Side-chain swaps in a nanobody against a Chlamydiota acylphosphatase

The site on this acylphosphatase from Chlamydiota mixes hydrophobic side chains with lysines and other polar groups, spread over a helix and a neighboring strand. A binder must cover the nonpolar surface while leaving the charged groups either solvated or paired. The binder here is a nanobody (VHH) of 125 residues. All structures and effects come from computation on modelled interfaces, and none is measured in an experiment.

Target sequence: MKEIIQLHAVFKGNVQGVFFRQHIKEYAEKLNVKGYVKNLKNGSVEMIAISDKQTLQTLLDQIIKKPGQGSISNIEKNYSKQNLKKFENFEILY

Starting nanobody: EVQLVESGGGLVQPGGSLRLSCAASGFLFNLYYLSWVRQAPGKGLEWIGRISDEGSTNYNPSLKSLVTISRDNSKNTLYLQMNSLRAEDTATYYCARPRTLDTEDLPGLGNLAYWGQGTTVTVSS

Predicted structure:
Amino acid sequence: MKEIIQLHAVFKGNVQGVFFRQHIKEYAEKLNVKGYVKNLKNGSVEMIAISDKQTLQTLLDQIIKKPGQGSISNIEKNYSKQNLKKFENFEILY
Amino acid sequence: EVQLVESGGGLVQPGGSLRLSCAASGFLFNLYYLSWVRQAPGKGLEWIGRISDEGSTNYNPSLKSLVTISRDNSKNTLYLQMNSLRAEDTATYYCARPRTLDTEDLPGLGNLAYWGQGTTVTVSS
């Protein structure tokens, strides 16, 4: 039985204005992962993703392997098991 | 390019201690589980243990009392601390990384895709 957790990730690099959030949404939907992606004012992209750790690792692997027209220089990430937010879907937020 | 470079091997007396280092480059170090493996002369590969991206460890039960694995994500470095060394611990020690972030597989050698060249530890009086 797999525990549901939250991944908070901040993607650094050339990640805004290159359809990066759209690619993440597509990967998340295929994996049935709920949460959101959002551009941050500093040029990075924030993701909140809710699933089991194995599925979240698969999501990250797909994003890193095929970032589309963007490029990732770094990912800051944190997993949390408490106070999980609930989402009906995976959405791009503004 | 994924690179792993072990260091810290050498000659040590029985009962001694040694810390090995593995310098990593060419990948997002903080996302990956990492393993230590050894090979004694004329023997097969022996899995020592692994450390998760979050620092949780899992060890070969026969070696658990002798080893501690740690990582420093700020330095992209994996460590193996060995204590109370015996002649049978003489081996080449490797660090290794799985191909993907998915590590649901049982402990062992199965998903290790990238290997260092190894560092040799000799335990001898």

Residues are numbered sequentially along each chain, not by an antibody scheme. Each mutant is made from, and compared with, the best design so far, called the template.

The first mutant, D53S, alters Asp53 in the binder's CDR2, which forms salt bridges with target Lys53 and Lys77 and rests against the latter. It is predicted to bind far worse. No reliable bound arrangement emerges, so new contacts cannot be assigned. Serine is short and neutral, and the loss of charge pairing is the likely cause.

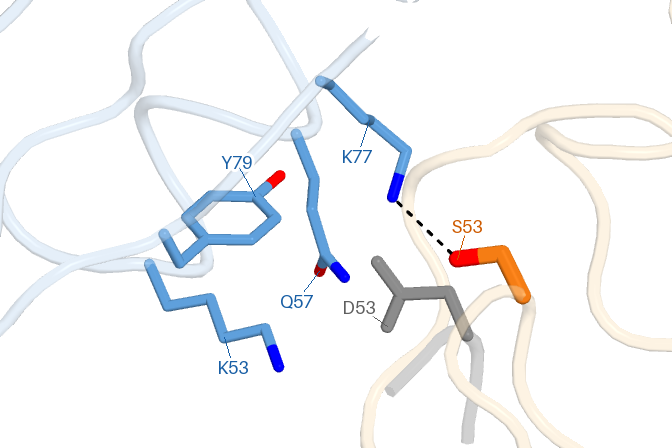
The D53S swap, with the old side chain in gray, the new one in orange, and target Lys53, Gln57, Lys77 and Tyr79 in blue. The close-ups each come from a single predicted structure, whose polar contacts are dashed; the text counts only contacts that most of the models share.

In CDR3, L101F replaces a leucine that lies against Gln57, Leu60 and Asp61 of the target helix. The swap is predicted to be very harmful, and the nanobody can no longer be placed with confidence. Both side chains are hydrophobic, which suggests that the larger, rigid ring has an unsuitable shape.

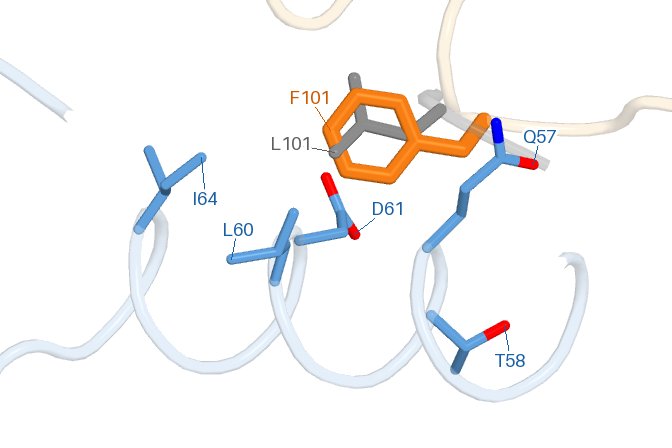
L101F beside target Gln57, Thr58, Leu60, Asp61 and Ile64.

The CDR1 swap L28F changes a leucine in contact with target Ile64 and Ile75. This mutant is predicted to bind better and becomes the template. Phe28 keeps those contacts and also reaches target Ile72 and Asn74, probably because its broad ring covers more of the largely nonpolar surface between helix and strand.

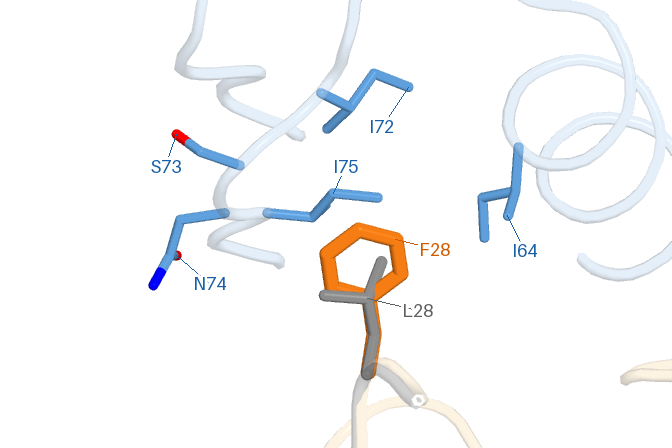
L28F with target Ile64, Ile72, Ser73, Asn74 and Ile75.

L101F is then made on the template carrying Phe28, where Leu101 still touches target Gln57, Leu60 and Asp61. Predicted binding is again far worse, with no dependable model of the complex. The change in CDR1 apparently does nothing to accommodate a ring at this CDR3 position.

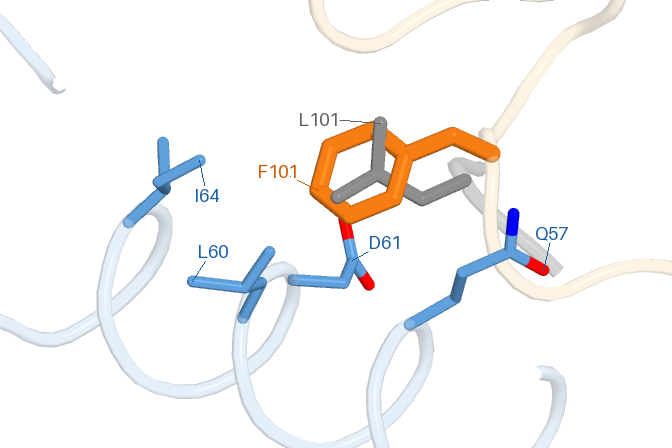
L101F near target Gln57, Leu60, Asp61 and Ile64.

D53R reverses the charge of the binder aspartate that pairs with target Lys53 and Lys77. The mutant is predicted to bind far worse, and its position on the target is uncertain. A long, positive arginine would be expected to repel the lysines that aspartate attracts.

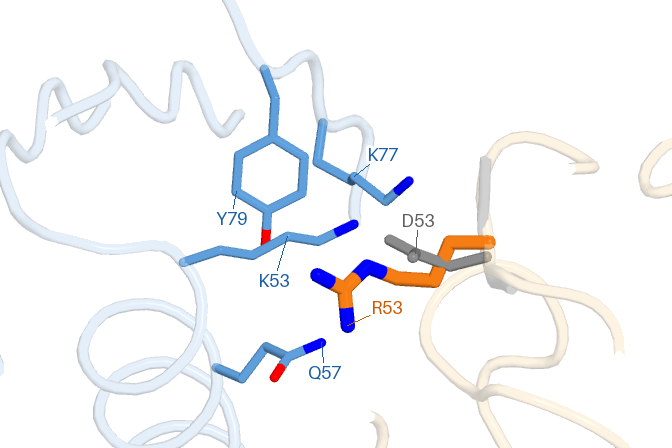
D53R laid onto the earlier design's pose, with target Lys53, Gln57, Lys77 and Tyr79.

The neighboring binder residue, Glu54, forms a salt bridge with target Lys53 and leans on Tyr79. Swapping it for methionine, E54M, is predicted to be strongly harmful. Met54 retains the tyrosine contact but loses the salt bridge, so a side chain of similar length seems insufficient without the negative charge.

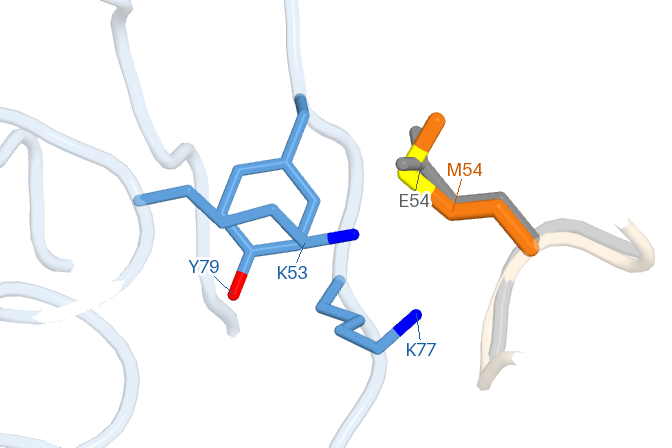
E54M with target Lys53, Lys77 and Tyr79.

E54Y puts an aromatic ring in place of the same glutamate, next to target Lys53 and Tyr79. This mutant is also predicted to bind far worse and yields no trustworthy pose. Tyrosine can stack and form hydrogen bonds, but like methionine it is neutral, which again points to the missing charge.

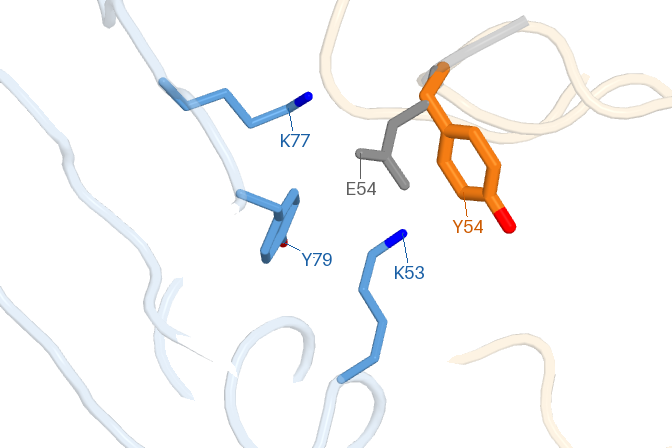
E54Y beside target Lys53, Lys77 and Tyr79.

With D53N, the binder carboxylate that bridges target Lys53 and Lys77 becomes an amide. The predicted harm is large, and the binding geometry is unresolved. Asparagine is nearly the size and shape of aspartate, so charge is the simplest explanation common to the serine, arginine and asparagine mutants.

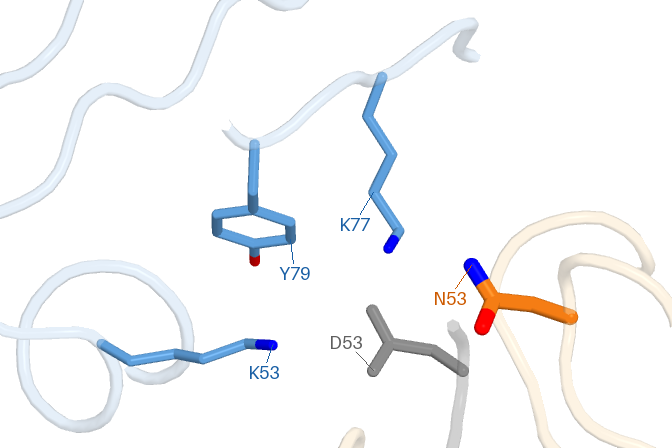
D53N near target Lys53, Lys77 and Tyr79.

The next mutant combines D102F and T103S in CDR3. Asp102 contacts and hydrogen bonds to target Gln54, while Thr103 only grazes Gln57. The pair is predicted to be helpful, and both swaps enter the template. Phe102 lies on target Gln57 and Thr58, and Ser103 makes no lasting contact. Nearby, binder Arg99 gains a backbone hydrogen bond to target Lys65, and binder Leu101 trades its contact with Gln57 for one with Ile64. The ring may seat the loop better along the helix, but the effects of the two swaps cannot be separated.

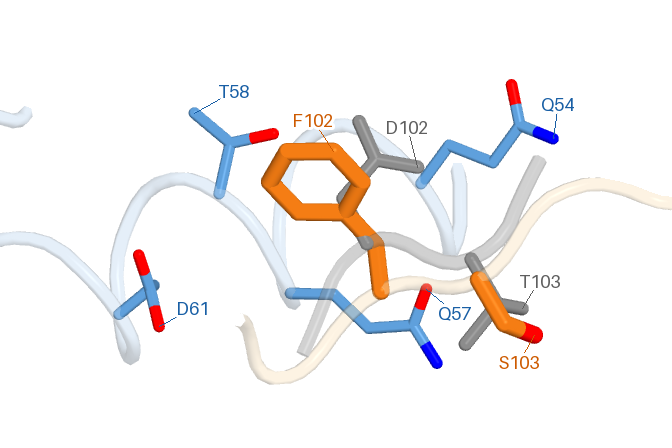
D102F and T103S with target Gln54, Gln57, Thr58 and Asp61.

F28V replaces the binder ring that spans target Ile64, Ile72, Asn74 and Ile75. The mutant is predicted to bind far worse. Val28 reaches only Ile75, and binder Phe102 also loses contact with target Gln57. Valine is probably too short to cover this patch.

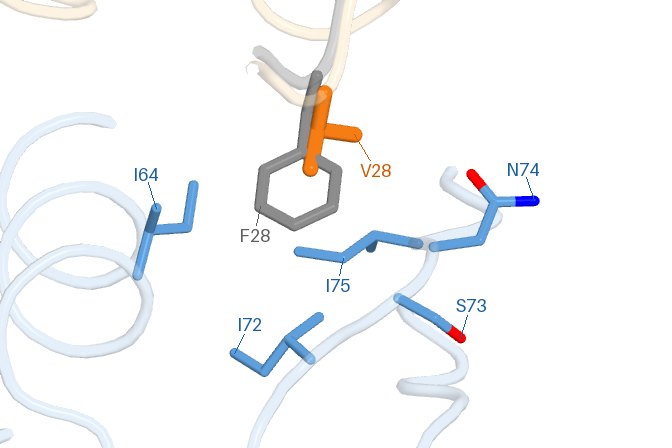
F28V beside target Ile64, Ile72, Ser73, Asn74 and Ile75.

L101R introduces a positive charge at binder Leu101, which now sits against target Leu60, Asp61 and Ile64 and makes a backbone hydrogen bond to Asp61. The swap is predicted to be very harmful, leaving no convincing complex. Although arginine could in principle pair with Asp61, it is larger than leucine, as phenylalanine is, and its charge probably suits the nonpolar neighbors poorly.

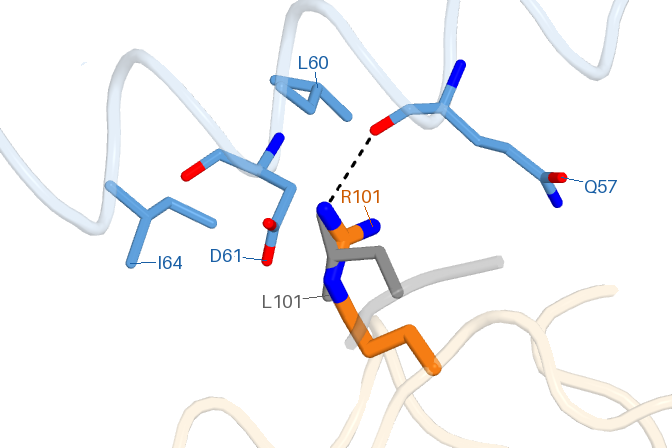
L101R with target Gln57, Leu60, Asp61 and Ile64.

F28I and R99P are made together. Binder Phe28 covers target Ile64, Ile72, Asn74 and Ile75, and Arg99 in CDR3 bonds through its backbone to target Lys65. Predicted binding is worse. Pro99 preserves the hydrogen bond, whereas Ile28 touches only Ile75. Reduced packing at position 28 is a plausible cause, though proline may contribute.

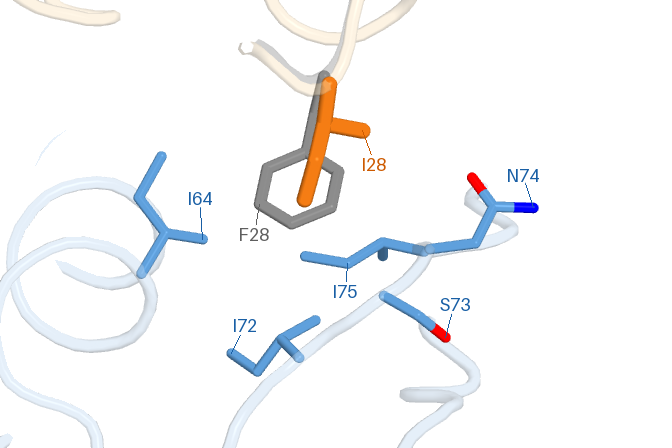
F28I near target Ile64, Ile72, Ser73, Asn74 and Ile75.

E104T changes a CDR3 glutamate that hydrogen bonds to target Gln54 in the starting design but has no stable partner in the current template. The mutant is predicted to bind better and is carried forward as the template. Thr104 has no stable target contact either, so the contacts do not explain the gain.

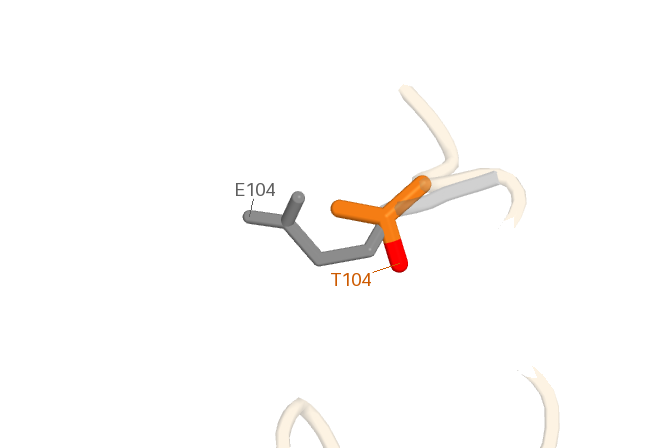
E104T, with no target residue close enough to be drawn.

Another mutant pairs N30M in CDR1 with L101G in CDR3. Asn30 hydrogen bonds to the backbone of target Ile75, and Leu101 rests on target Leu60, Asp61 and Ile64. The combination is predicted to be highly harmful, and no reliable placement is found. Methionine lacks the amide of asparagine, and glycine removes the leucine side chain while loosening the loop, so either swap could be responsible.

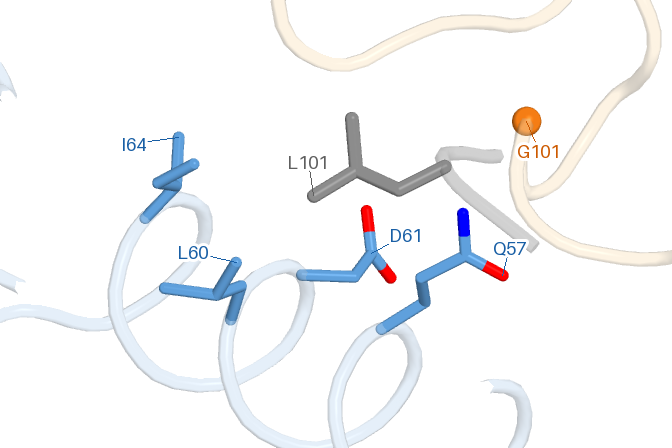
L101G beside target Gln57, Leu60, Asp61 and Ile64.

N30W alone places a bulky indole at the binder position that bonds to the backbone of target Ile75. This mutant is predicted to bind far worse. Trp30 still makes that hydrogen bond and adds contact with target Asn74, and binder Phe28 picks up target Ser73. However, binder Leu31 and Leu101 both lose target Ile64. The indole may shift the nanobody toward the strand at the expense of hydrophobic packing on the helix.

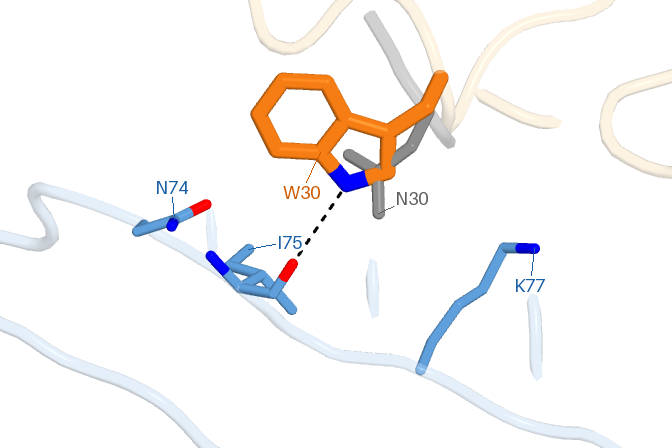
N30W with target Asn74, Ile75 and Lys77.

F28I is next combined with S103T. Binder Phe28 contacts target Ile64, Ile72, Asn74 and Ile75, while Ser103 now brushes target Gln57. The mutant is predicted to bind worse. Ile28 again keeps only Ile75, and Thr103 makes marginal contact with Gln54 and Gln57. Isoleucine is not tested alone, but both mutants containing it agree with F28V in suggesting that the reach of the ring matters.

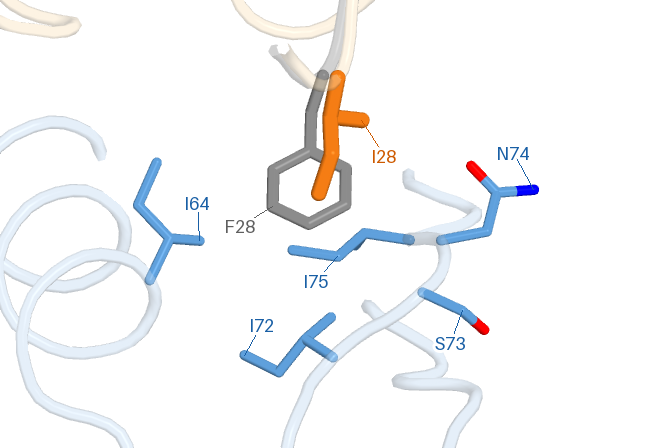
F28I with target Ile64, Ile72, Ser73, Asn74 and Ile75.

T100F and S103G alter CDR3 residues at the edge of the interface, where Thr100 lightly touches target Asp61 and Lys65, and Ser103 skims Gln57. Together they are predicted to be harmless but of no clear benefit, and the template is retained. Phe100 lies against Asp61, and Gly103 has no persistent contact. These positions may be tolerant, or the two effects may cancel.

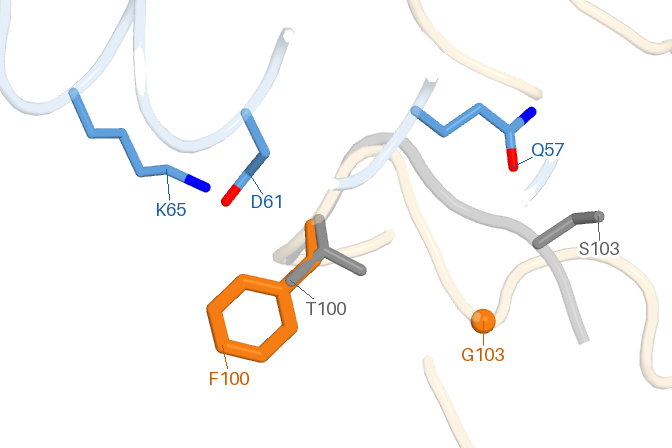
T100F and S103G near target Gln57, Asp61 and Lys65.

L101H is made together with S103T. Binder Leu101 contacts target Leu60, Asp61 and Ile64, with a backbone hydrogen bond to Asp61, and Ser103 just reaches target Gln57. The mutant is predicted to bind far worse, and no credible bound structure results. Histidine is the likelier cause, since its polar ring should suit the nonpolar neighbors poorly and other replacements of this leucine fare similarly, but S103T may share in the effect.

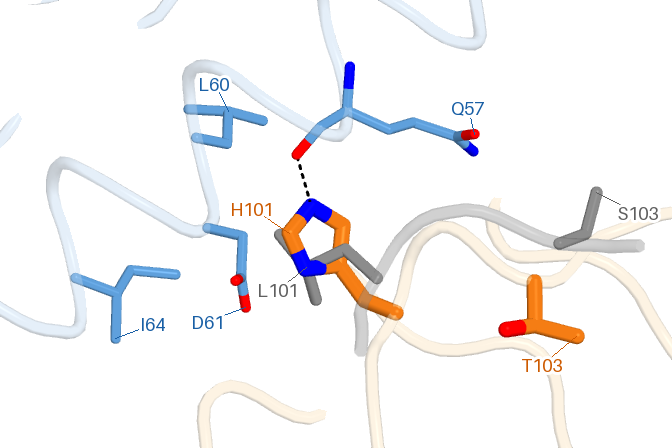
L101H and S103T with target Gln57, Leu60, Asp61 and Ile64.

N111T changes a CDR3 asparagine that has no consistent contact with the target. Predicted binding is about the same, so the swap is not kept. Thr111 also lacks a lasting target contact, which probably explains why one small polar residue can stand in for another.

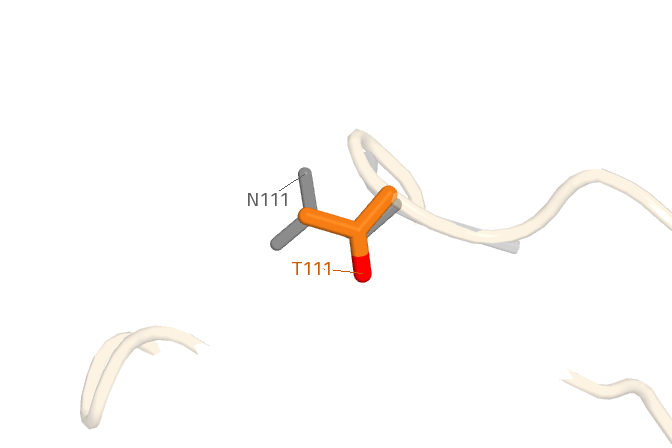
N111T, with no target residue near enough to be shown.

The best design overall carries L28F, D102F, T103S and E104T. It is predicted to bind far better than the starting nanobody, although its interface is modelled with only moderate confidence.

Final nanobody: EVQLVESGGGLVQPGGSLRLSCAASGFFFNLYYLSWVRQAPGKGLEWIGRISDEGSTNYNPSLKSLVTISRDNSKNTLYLQMNSLRAEDTATYYCARPRTLFSTDLPGLGNLAYWGQGTTVTVSS

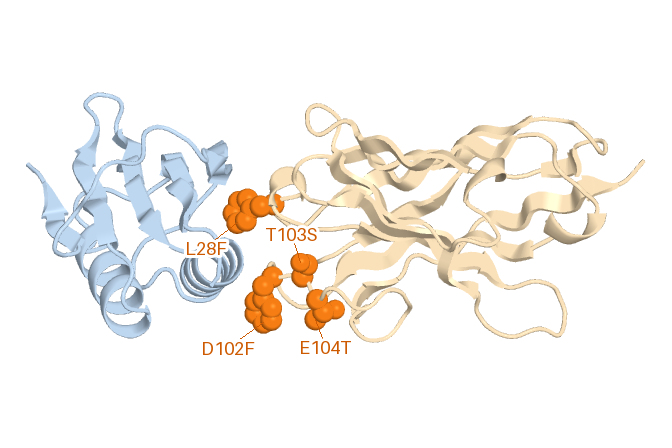
The whole final complex, with the target in pale blue, the binder in pale orange, and the side chains that differ from the start as orange spheres.

For this target, the predictions favor paired charges alongside well-fitted hydrophobic side chains. In CDR2, they favor acidic residues, with Asp53 facing target Lys53 and Lys77 and Glu54 facing target Lys53. In CDR1, they favor the broad ring of Phe28 over target Ile64, Ile72 and Ile75, and a compact Asn30 bonded to the backbone of target Ile75. Binder Leu31 adds packing nearby but is not varied. In CDR3, they favor leucine at 101 against target Leu60, Asp61 and Ile64, followed by Phe102 and Ser103, which are supported only as a pair, and Thr104, whose benefit is unexplained. Binder positions 100, 103 and 111 appear more permissive. The swaps to avoid, by the same predictions, are those that remove the negative charge at binder position 53 or 54, shrink the ring at 28 to an aliphatic side chain, put a bulky indole at 30, or replace Leu101 with a ring or a positive charge.